# Shaping a minibinder against a Vibrio DUF2218 protein

The target is a DUF2218 domain-containing protein from Vibrio, and the sequence used here may be just one domain of it. The binding site is mostly helical, with a strand and loops alongside. The binder is a helical miniprotein of 73 residues.

Target sequence: MIKLWANVETAKAEKYQTVMTRHFQRKVEVIWNENEACVYFPTGIGYLTVTDNLLQIRCESETEEKLKIVQSVLESHFHQFTHRENLALEWHTLK

Starting binder: SEERRRAAVKEFVALVKEAREKGLSDEEVDRRHRAWAERNGYEQFAPLGFYAVKNPEVSLEEIAKLARVYASL

Backbone model:
């Protein structure tokens, strides 16, 4: 598994987690475990975790090609839902 | 709309089929799939085109299923 993560600080962390998760849940399976939403995309898994004012977005997949699709979907929807705050995602590889 | 999405997915699959058959370069694949994505409002899903062309063992039927899901998100 190849893994990426990005953290963003915002007072609206829980709101963004909720709106993104509900949007994805229309078409893909979402499983909640406490403060984390696990989103099962056809080419990998996305995770949205909220702690206080921190939203952590993670994704994983078997190959870089599949991972890039999941990452792109997560990032585009994050920007769509957070547009007014002008937030940025900085992605890091998880070892 | 569902009709527009269905037409866009059919076009996407045709692009993948042609790229596989002709052995198009990475640059030409990228250009065609970006143009498709821009025309249809699916820029965020452009990486799916590269995946589909680079993995010809994945059937066009499966590629269509992936495209339908991602285009609906």

At the outset, the binder's helix 3 lies along the target helix carrying Glu65, Ile69 and Ser72, while helix 4 and the C-terminus reach the target's Phe41, Pro42, Thr43 and Lys27. Every complex described here is a model, and every outcome is predicted from those models rather than measured. Each mutant is made from the current lead, the best design so far, and compared with it.

## The start of helix 3

The first mutant, Q44I, is more likely to bind, by the model, and becomes the current lead. The binder's Gln44 rests against the target's Ser76 and makes a backbone hydrogen bond to the target's Ser72. Ile44 gives these up and packs on that same serine and the target's Val73. A branched hydrocarbon beside a valine plausibly buries greasy surface better than an amide does.

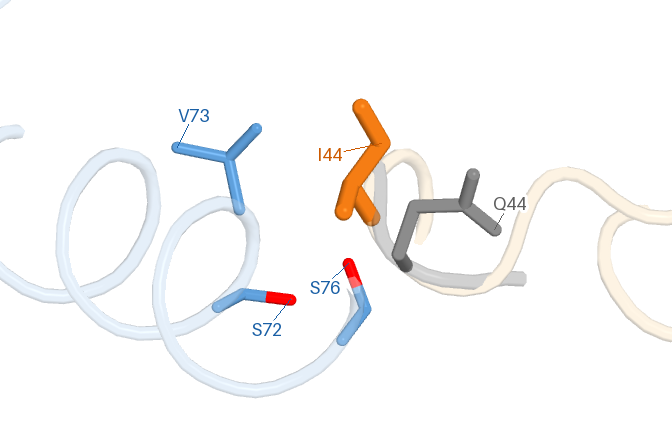
Q44I near the target's Ser72, Val73 and Ser76, with the old side chain in gray, the new one in orange and target residues in blue. The close-ups each come from a single predicted structure, whose polar contacts are dashed; only those that persist from model to model count as bonds in the text.

I44N ranks about level, so Ile44 stays. Asparagine replaces the packing on the target's Ser72 and Val73 with hydrogen bonds to both, made through the backbone. These may compensate for the lost packing, which suggests that the position does not strictly need a hydrophobic residue.

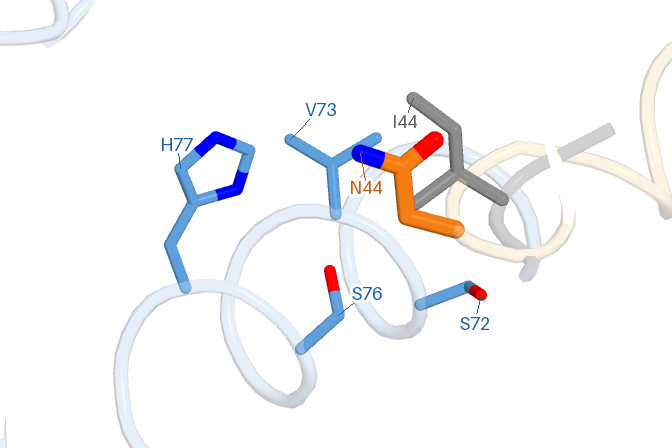
I44N beside the target's Ser72, Val73, Ser76 and His77.

## The C-terminus and the face toward Glu65 and Ile69

L73A, at the binder's terminal residue, is expected to hurt badly. Leu73 packs on the target's Lys27 and Phe41, whereas alanine only grazes the target's His23. A lysine's stem and a phenylalanine ring both offer nonpolar surface, and a lone methyl group is probably too short to cover them.

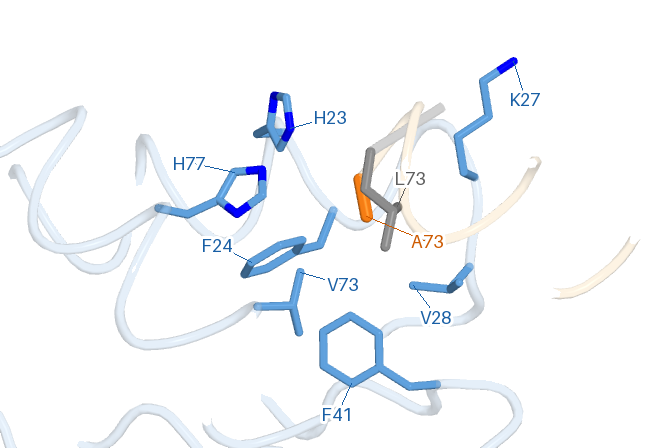
L73A among the target's His23, Phe24, Lys27, Phe41 and neighboring residues.

One position earlier, S72P ranks much lower. The binder's Ser72, in helix 4, leans on the target's Lys27, but proline just brushes the target's His77. The neighbors shift too: the binder's Ala71 gains a backbone hydrogen bond to Lys27, Leu73 trades the target's Phe41 for His23, and Leu48 leaves the target's Ile69. Proline lacks the amide hydrogen needed within a helix, so it may distort this turn and misplace the tail.

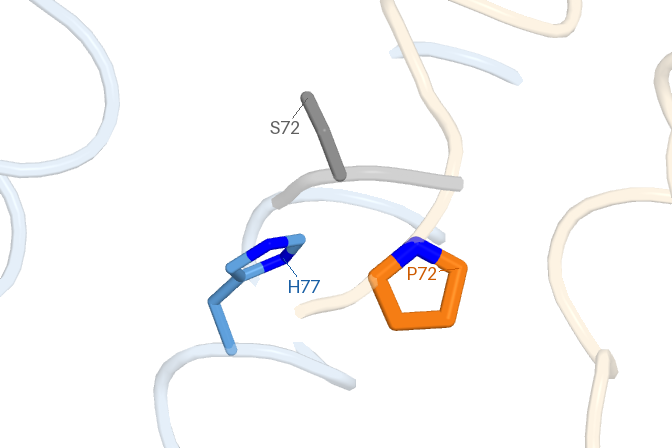
S72P near the target's His77, with the old binder laid onto the new pose.

With N55D, the binder is far less likely to bind, by the model. Asn55, in the loop after helix 3, hydrogen-bonds to the target's Glu65, and the mutant has no reliably predicted placement on the target. Aspartate has nearly the same shape as asparagine, but it cannot ordinarily donate that bond, and it probably repels the glutamate.

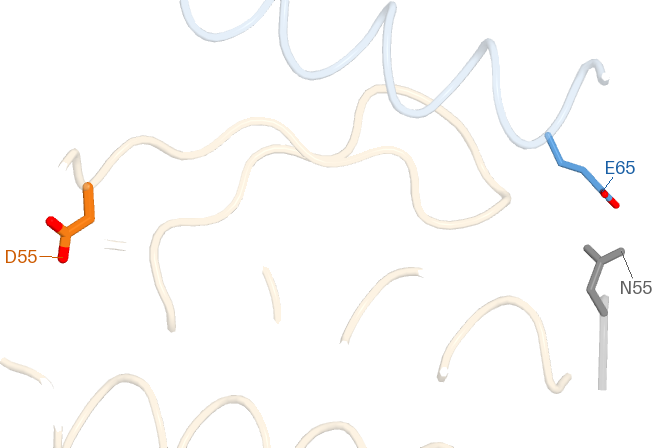
L48's neighboring loop substitution N55D is shown beside the target's Glu65, with the mutant laid onto the earlier design's pose.

L48M is expected to hurt. In helix 3, both leucine and methionine pack on the target's Ile69, so the contacts do not explain the drop. The more flexible methionine may simply fit less snugly.

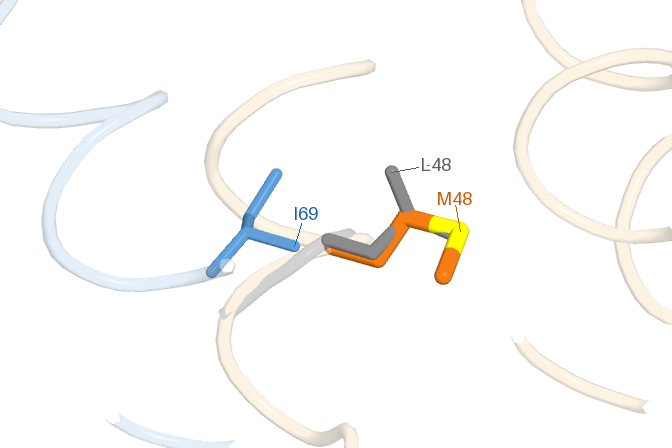
L48M next to the target's Ile69.

L73F ranks higher and joins Ile44 in the current lead. The binder's Phe73 keeps the leucine's contacts with the target's Lys27 and Phe41 and extends to the target's Phe24, Val28 and Val73. Elsewhere, the binder's Ile44 picks up the target's Ile69, while the binder's Tyr70 loses its packing on Thr43. The broad ring appears to fill more of this largely hydrophobic patch, consistent with the poor showing of alanine.

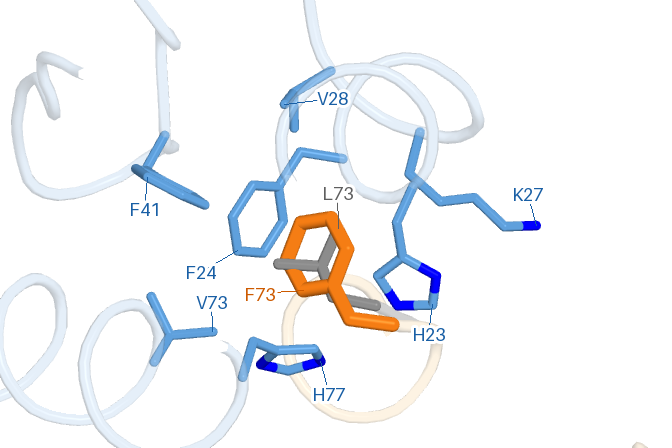
L73F amid the target's Phe24, Lys27, Val28, Phe41 and Val73.

## Along helix 3 and the end of helix 4

Restoring the original glutamine with I44Q makes binding much less likely, by the model. The binder's Ile44 packs on the target's Ile69, Ser72 and Val73, but Gln44 offers only a backbone hydrogen bond to that serine. The binder's Pro47 gains contact with the serine too, while its Phe50 loses the target's Glu65 and its Phe73 loses the target's Val73. The loss of packing thus seems to spread beyond the mutated position.

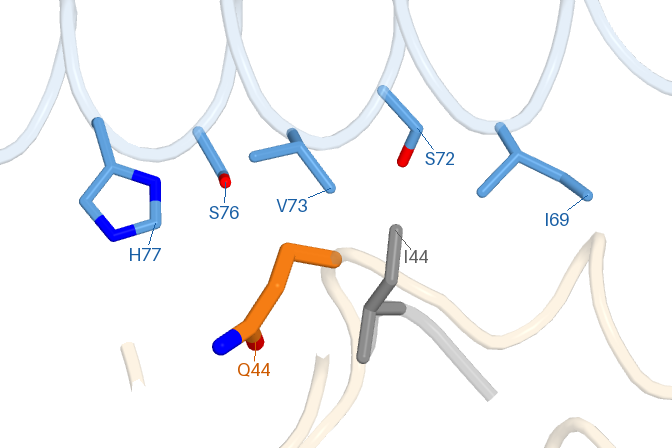
I44Q facing the target's Ile69, Ser72 and Val73.

The double mutant R34K and E43P is expected to help, and both mutations pass into the current lead. Neither arginine nor lysine at position 34, in helix 2, holds a lasting contact with the target. In helix 3, the binder's Glu43 skims the target's Ser76, and Pro43 skims the target's Ser72. These contacts do not account for the gain. Proline might steady the start of the helix, but neither mutation is tested alone, so neither can take the credit.

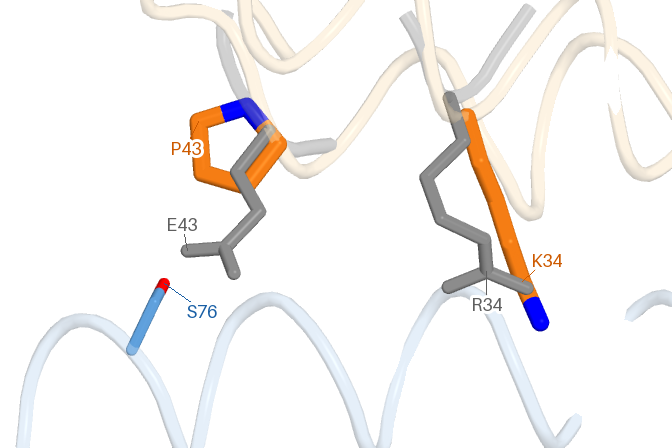
E43P and R34K, with the target's Ser76 drawn.

S72Y ranks lower. The binder's small Ser72 sits against the target's Lys27, which the much larger tyrosine hardly reaches. The binder's Leu48 gains packing on the target's Ile69, and Phe73 on the target's His23, but these do not rescue the mutant. Like proline, tyrosine loosens the contact with Lys27, so serine may just fit this turn better.

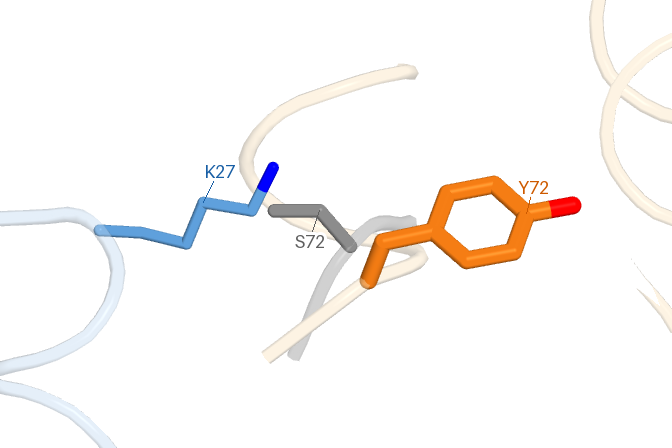
S72Y beside the target's Lys27.

L48E is expected to hurt severely. In the current lead, the binder's Leu48 touches the target's Ile69 only lightly. With glutamate, the binder docks differently, and the new side chain makes only glancing contact with the target's Lys68. A charge beside the nonpolar Ile69 is plausibly costly, which shows how even a light contact can restrict the choice of residue.

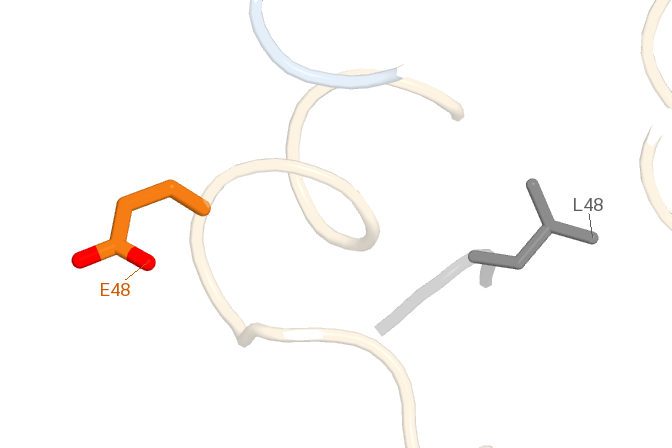
L48E, with the old binder laid onto the new pose and no target residue close enough to draw.

Combining L48R and Y51H also ranks far lower, and again the binder sits differently. Arg48 exchanges the light touch on the target's Ile69 for packing on the target's Gln71, Glu75 and Trp91, with a salt bridge to Glu75. His51 keeps no regular contact, whereas the binder's Tyr51 lies across the target's Glu65, Lys66 and Ile69. The blame cannot be divided between the mutations, but a new salt bridge evidently need not mean a better design.

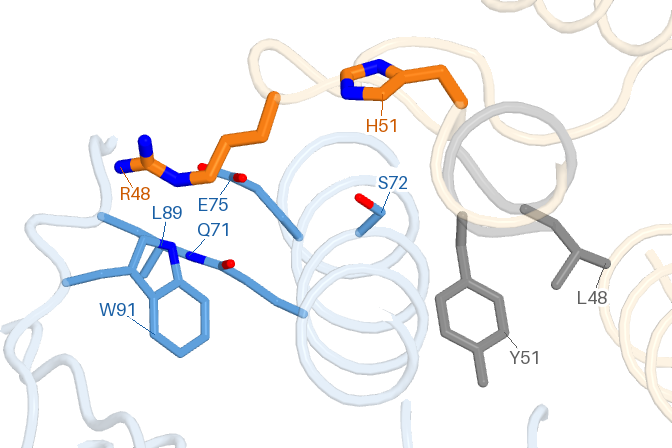
L48R and Y51H with the target's Gln71, Glu75 and Trp91, the old binder laid onto the new pose.

## The terminal residue and positions off the interface

The reversion F73L leaves the ranking about unchanged, and Phe73 stays. In the current lead, the binder's Phe73 packs on the target's Phe24, Lys27, Val28, Phe41, Val73 and His77, with a backbone hydrogen bond to His23. Leucine keeps that packing except on Val28 and His77, and the backbone bond moves to His77. It now covers more than it did in the earlier lead, which may be why the ring's advantage has faded.

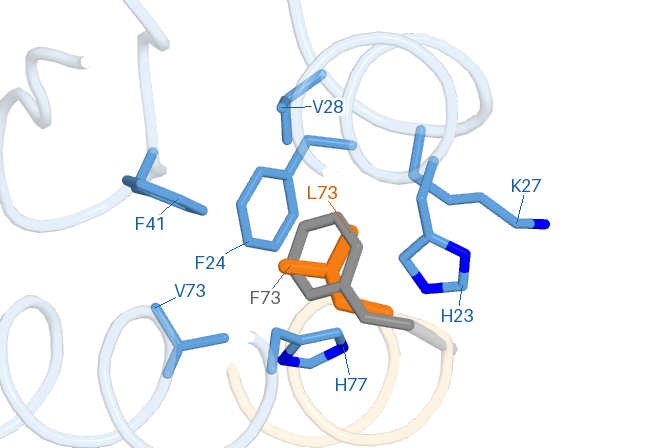
F73L among the target's His23, Phe24, Lys27, Val28, Phe41, Val73 and His77.

I44Q together with F73L is about as likely to bind as the current lead, by the model, and is not adopted. Gln44 loses the target's Ile69 but packs on the target's Val73 and makes a backbone hydrogen bond to the target's Ser72. Leu73 retains the target's Lys27, Phe41 and Val73, with a backbone bond to His77. The binder's Pro43 adds a backbone bond to the target's Ser72, and Leu48 packs on Ile69. These gains may cushion the glutamine, so costly before Lys34 and Pro43 arrived. A mutation's effect seems to depend on its background.

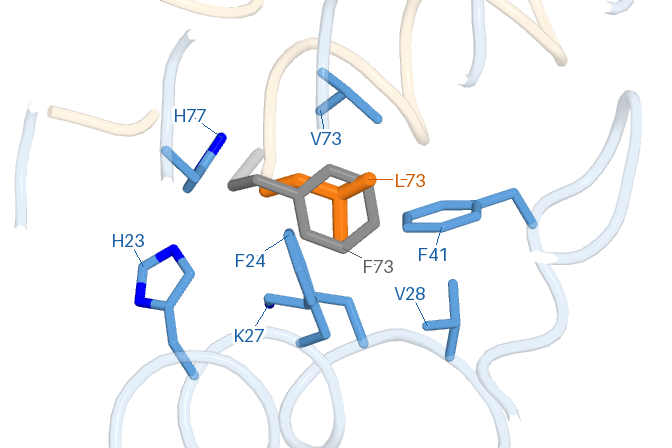
F73L in the mutant that also carries I44Q, near the target's Lys27, Phe41, Val73 and His77.

Pairing L15M with F73L is expected to make little difference, and the current lead stands. Position 15, in helix 1, has no persistent target contact with either side chain. Leu73 makes the same contacts as in the single reversion, while the binder's Ile44 loses the target's Ser72. Since F73L alone is also neutral, the methionine appears to add nothing.

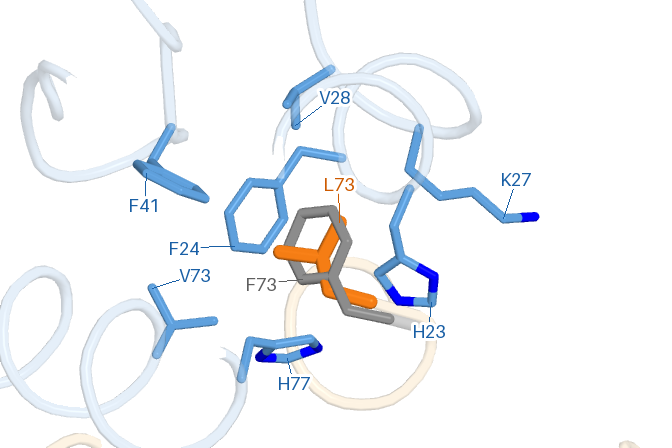
F73L in the mutant that also carries L15M, near the target's Phe24, Lys27, Phe41 and His77.

H33F ranks roughly the same and is set aside. Neither histidine nor phenylalanine at this helix 2 position engages the target consistently, so the greasier ring has no evident partner there.

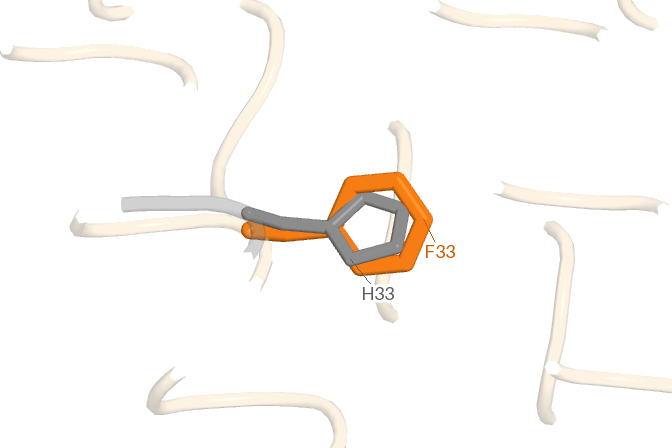
H33F, with no target residue near enough to draw.

For V58I, the model finds binding about equally likely, so valine remains. This loop position makes no sustained target contact before or after gaining a carbon. The binder's Leu66 does lose its packing on the target's Thr43, apparently at little cost.

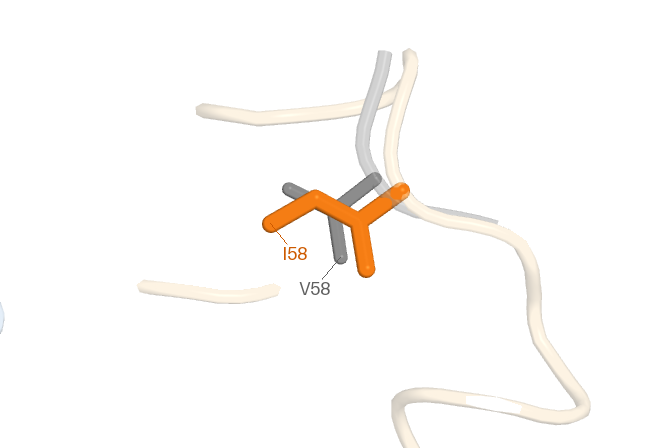
V58I, with no target residue within drawing range.

## The tyrosines of helices 3 and 4

Y51R ranks far lower. The binder's Tyr51 packs on the target's Glu65, Lys66 and Ile69, and with arginine the model cannot place the binder with confidence. Although arginine could in principle pair with Glu65, it removes a flat ring and brings positive charge near Lys66. The ring's packing is probably worth more than the possible salt bridge.

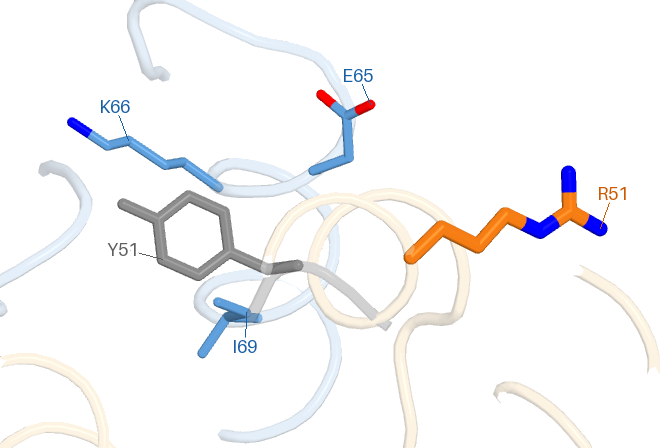
Y51R by the target's Glu65, Lys66 and Ile69, with the mutant laid onto the earlier design's pose.

Y70W is expected to do serious harm. The binder's Tyr70 packs on the target's Phe41, Pro42, Thr43, Ile69 and Val73 and hydrogen-bonds to both the side chain and backbone of Thr43. Tryptophan keeps the packing and adds the target's Val70, but both bonds disappear. Although the binder's Leu48 gains packing on Ile69, its Leu66 loses Pro42 and Thr43, and its Val69 loses Pro42. The bulkier ring, lacking tyrosine's hydroxyl, may pry helix 4 away from this target loop.

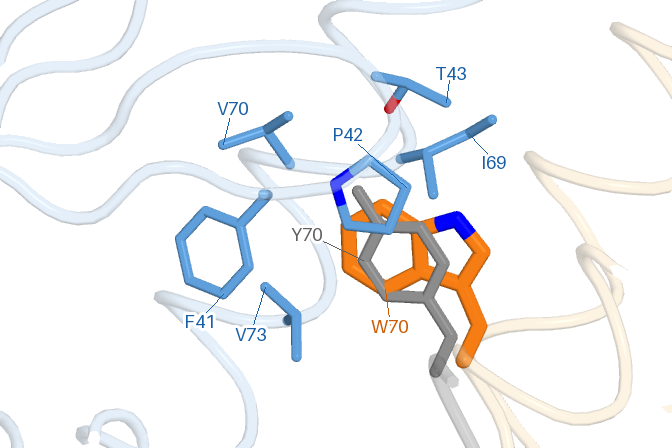
Y70W against the target's Phe41, Pro42, Thr43, Ile69, Val70 and Val73.

## The interface as a whole

The best design overall carries R34K, E43P, Q44I and L73F. It ranks far higher than the starting binder, and its interface is predicted with confidence.

Final binder: SEERRRAAVKEFVALVKEAREKGLSDEEVDRRHKAWAERNGYPIFAPLGFYAVKNPEVSLEEIAKLARVYASF

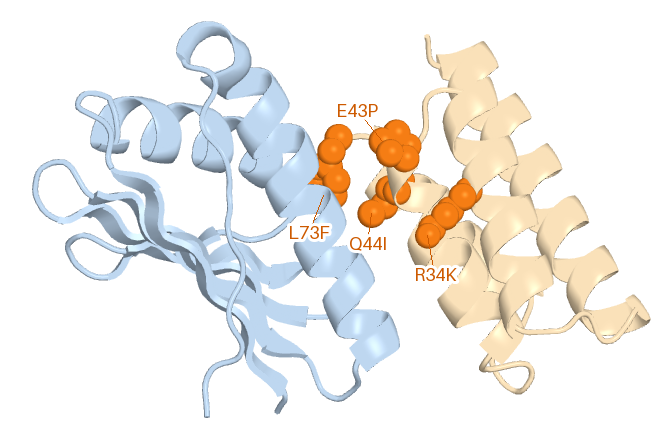
The final complex, with the target in pale blue, the binder in pale orange and side chains that differ from the start as orange spheres.

The predictions favor a binder that covers the target's nonpolar surface around Phe41, Ile69 and Val73 while preserving specific polar contacts at its edges. Tyrosine is preferred at binder position 70, where it combines packing with hydrogen bonds to the target's Thr43, flanked by the binder's Leu66 and Val69 on Pro42. It is also preferred at position 51, across the target's Glu65, Lys66 and Ile69, with the binder's Pro47 and Phe50 packing on the same target helix.

Binder position 73 calls for a large hydrophobic side chain: phenylalanine, or leucine in the later background. Isoleucine is a dependable choice at 44, though asparagine matches it where tested, and glutamine does in one combination. The models favor keeping the binder's Leu48, Asn55 and Ser72, and keeping Lys34 and Pro43 as a pair. The changes tried at 15, 33 and 58 offer no predicted gain.

What the predictions disfavor is alanine at 73, proline or tyrosine at 72, tryptophan at 70, arginine at 51, methionine or a charge at 48, and an acid at 55 facing the target's Glu65.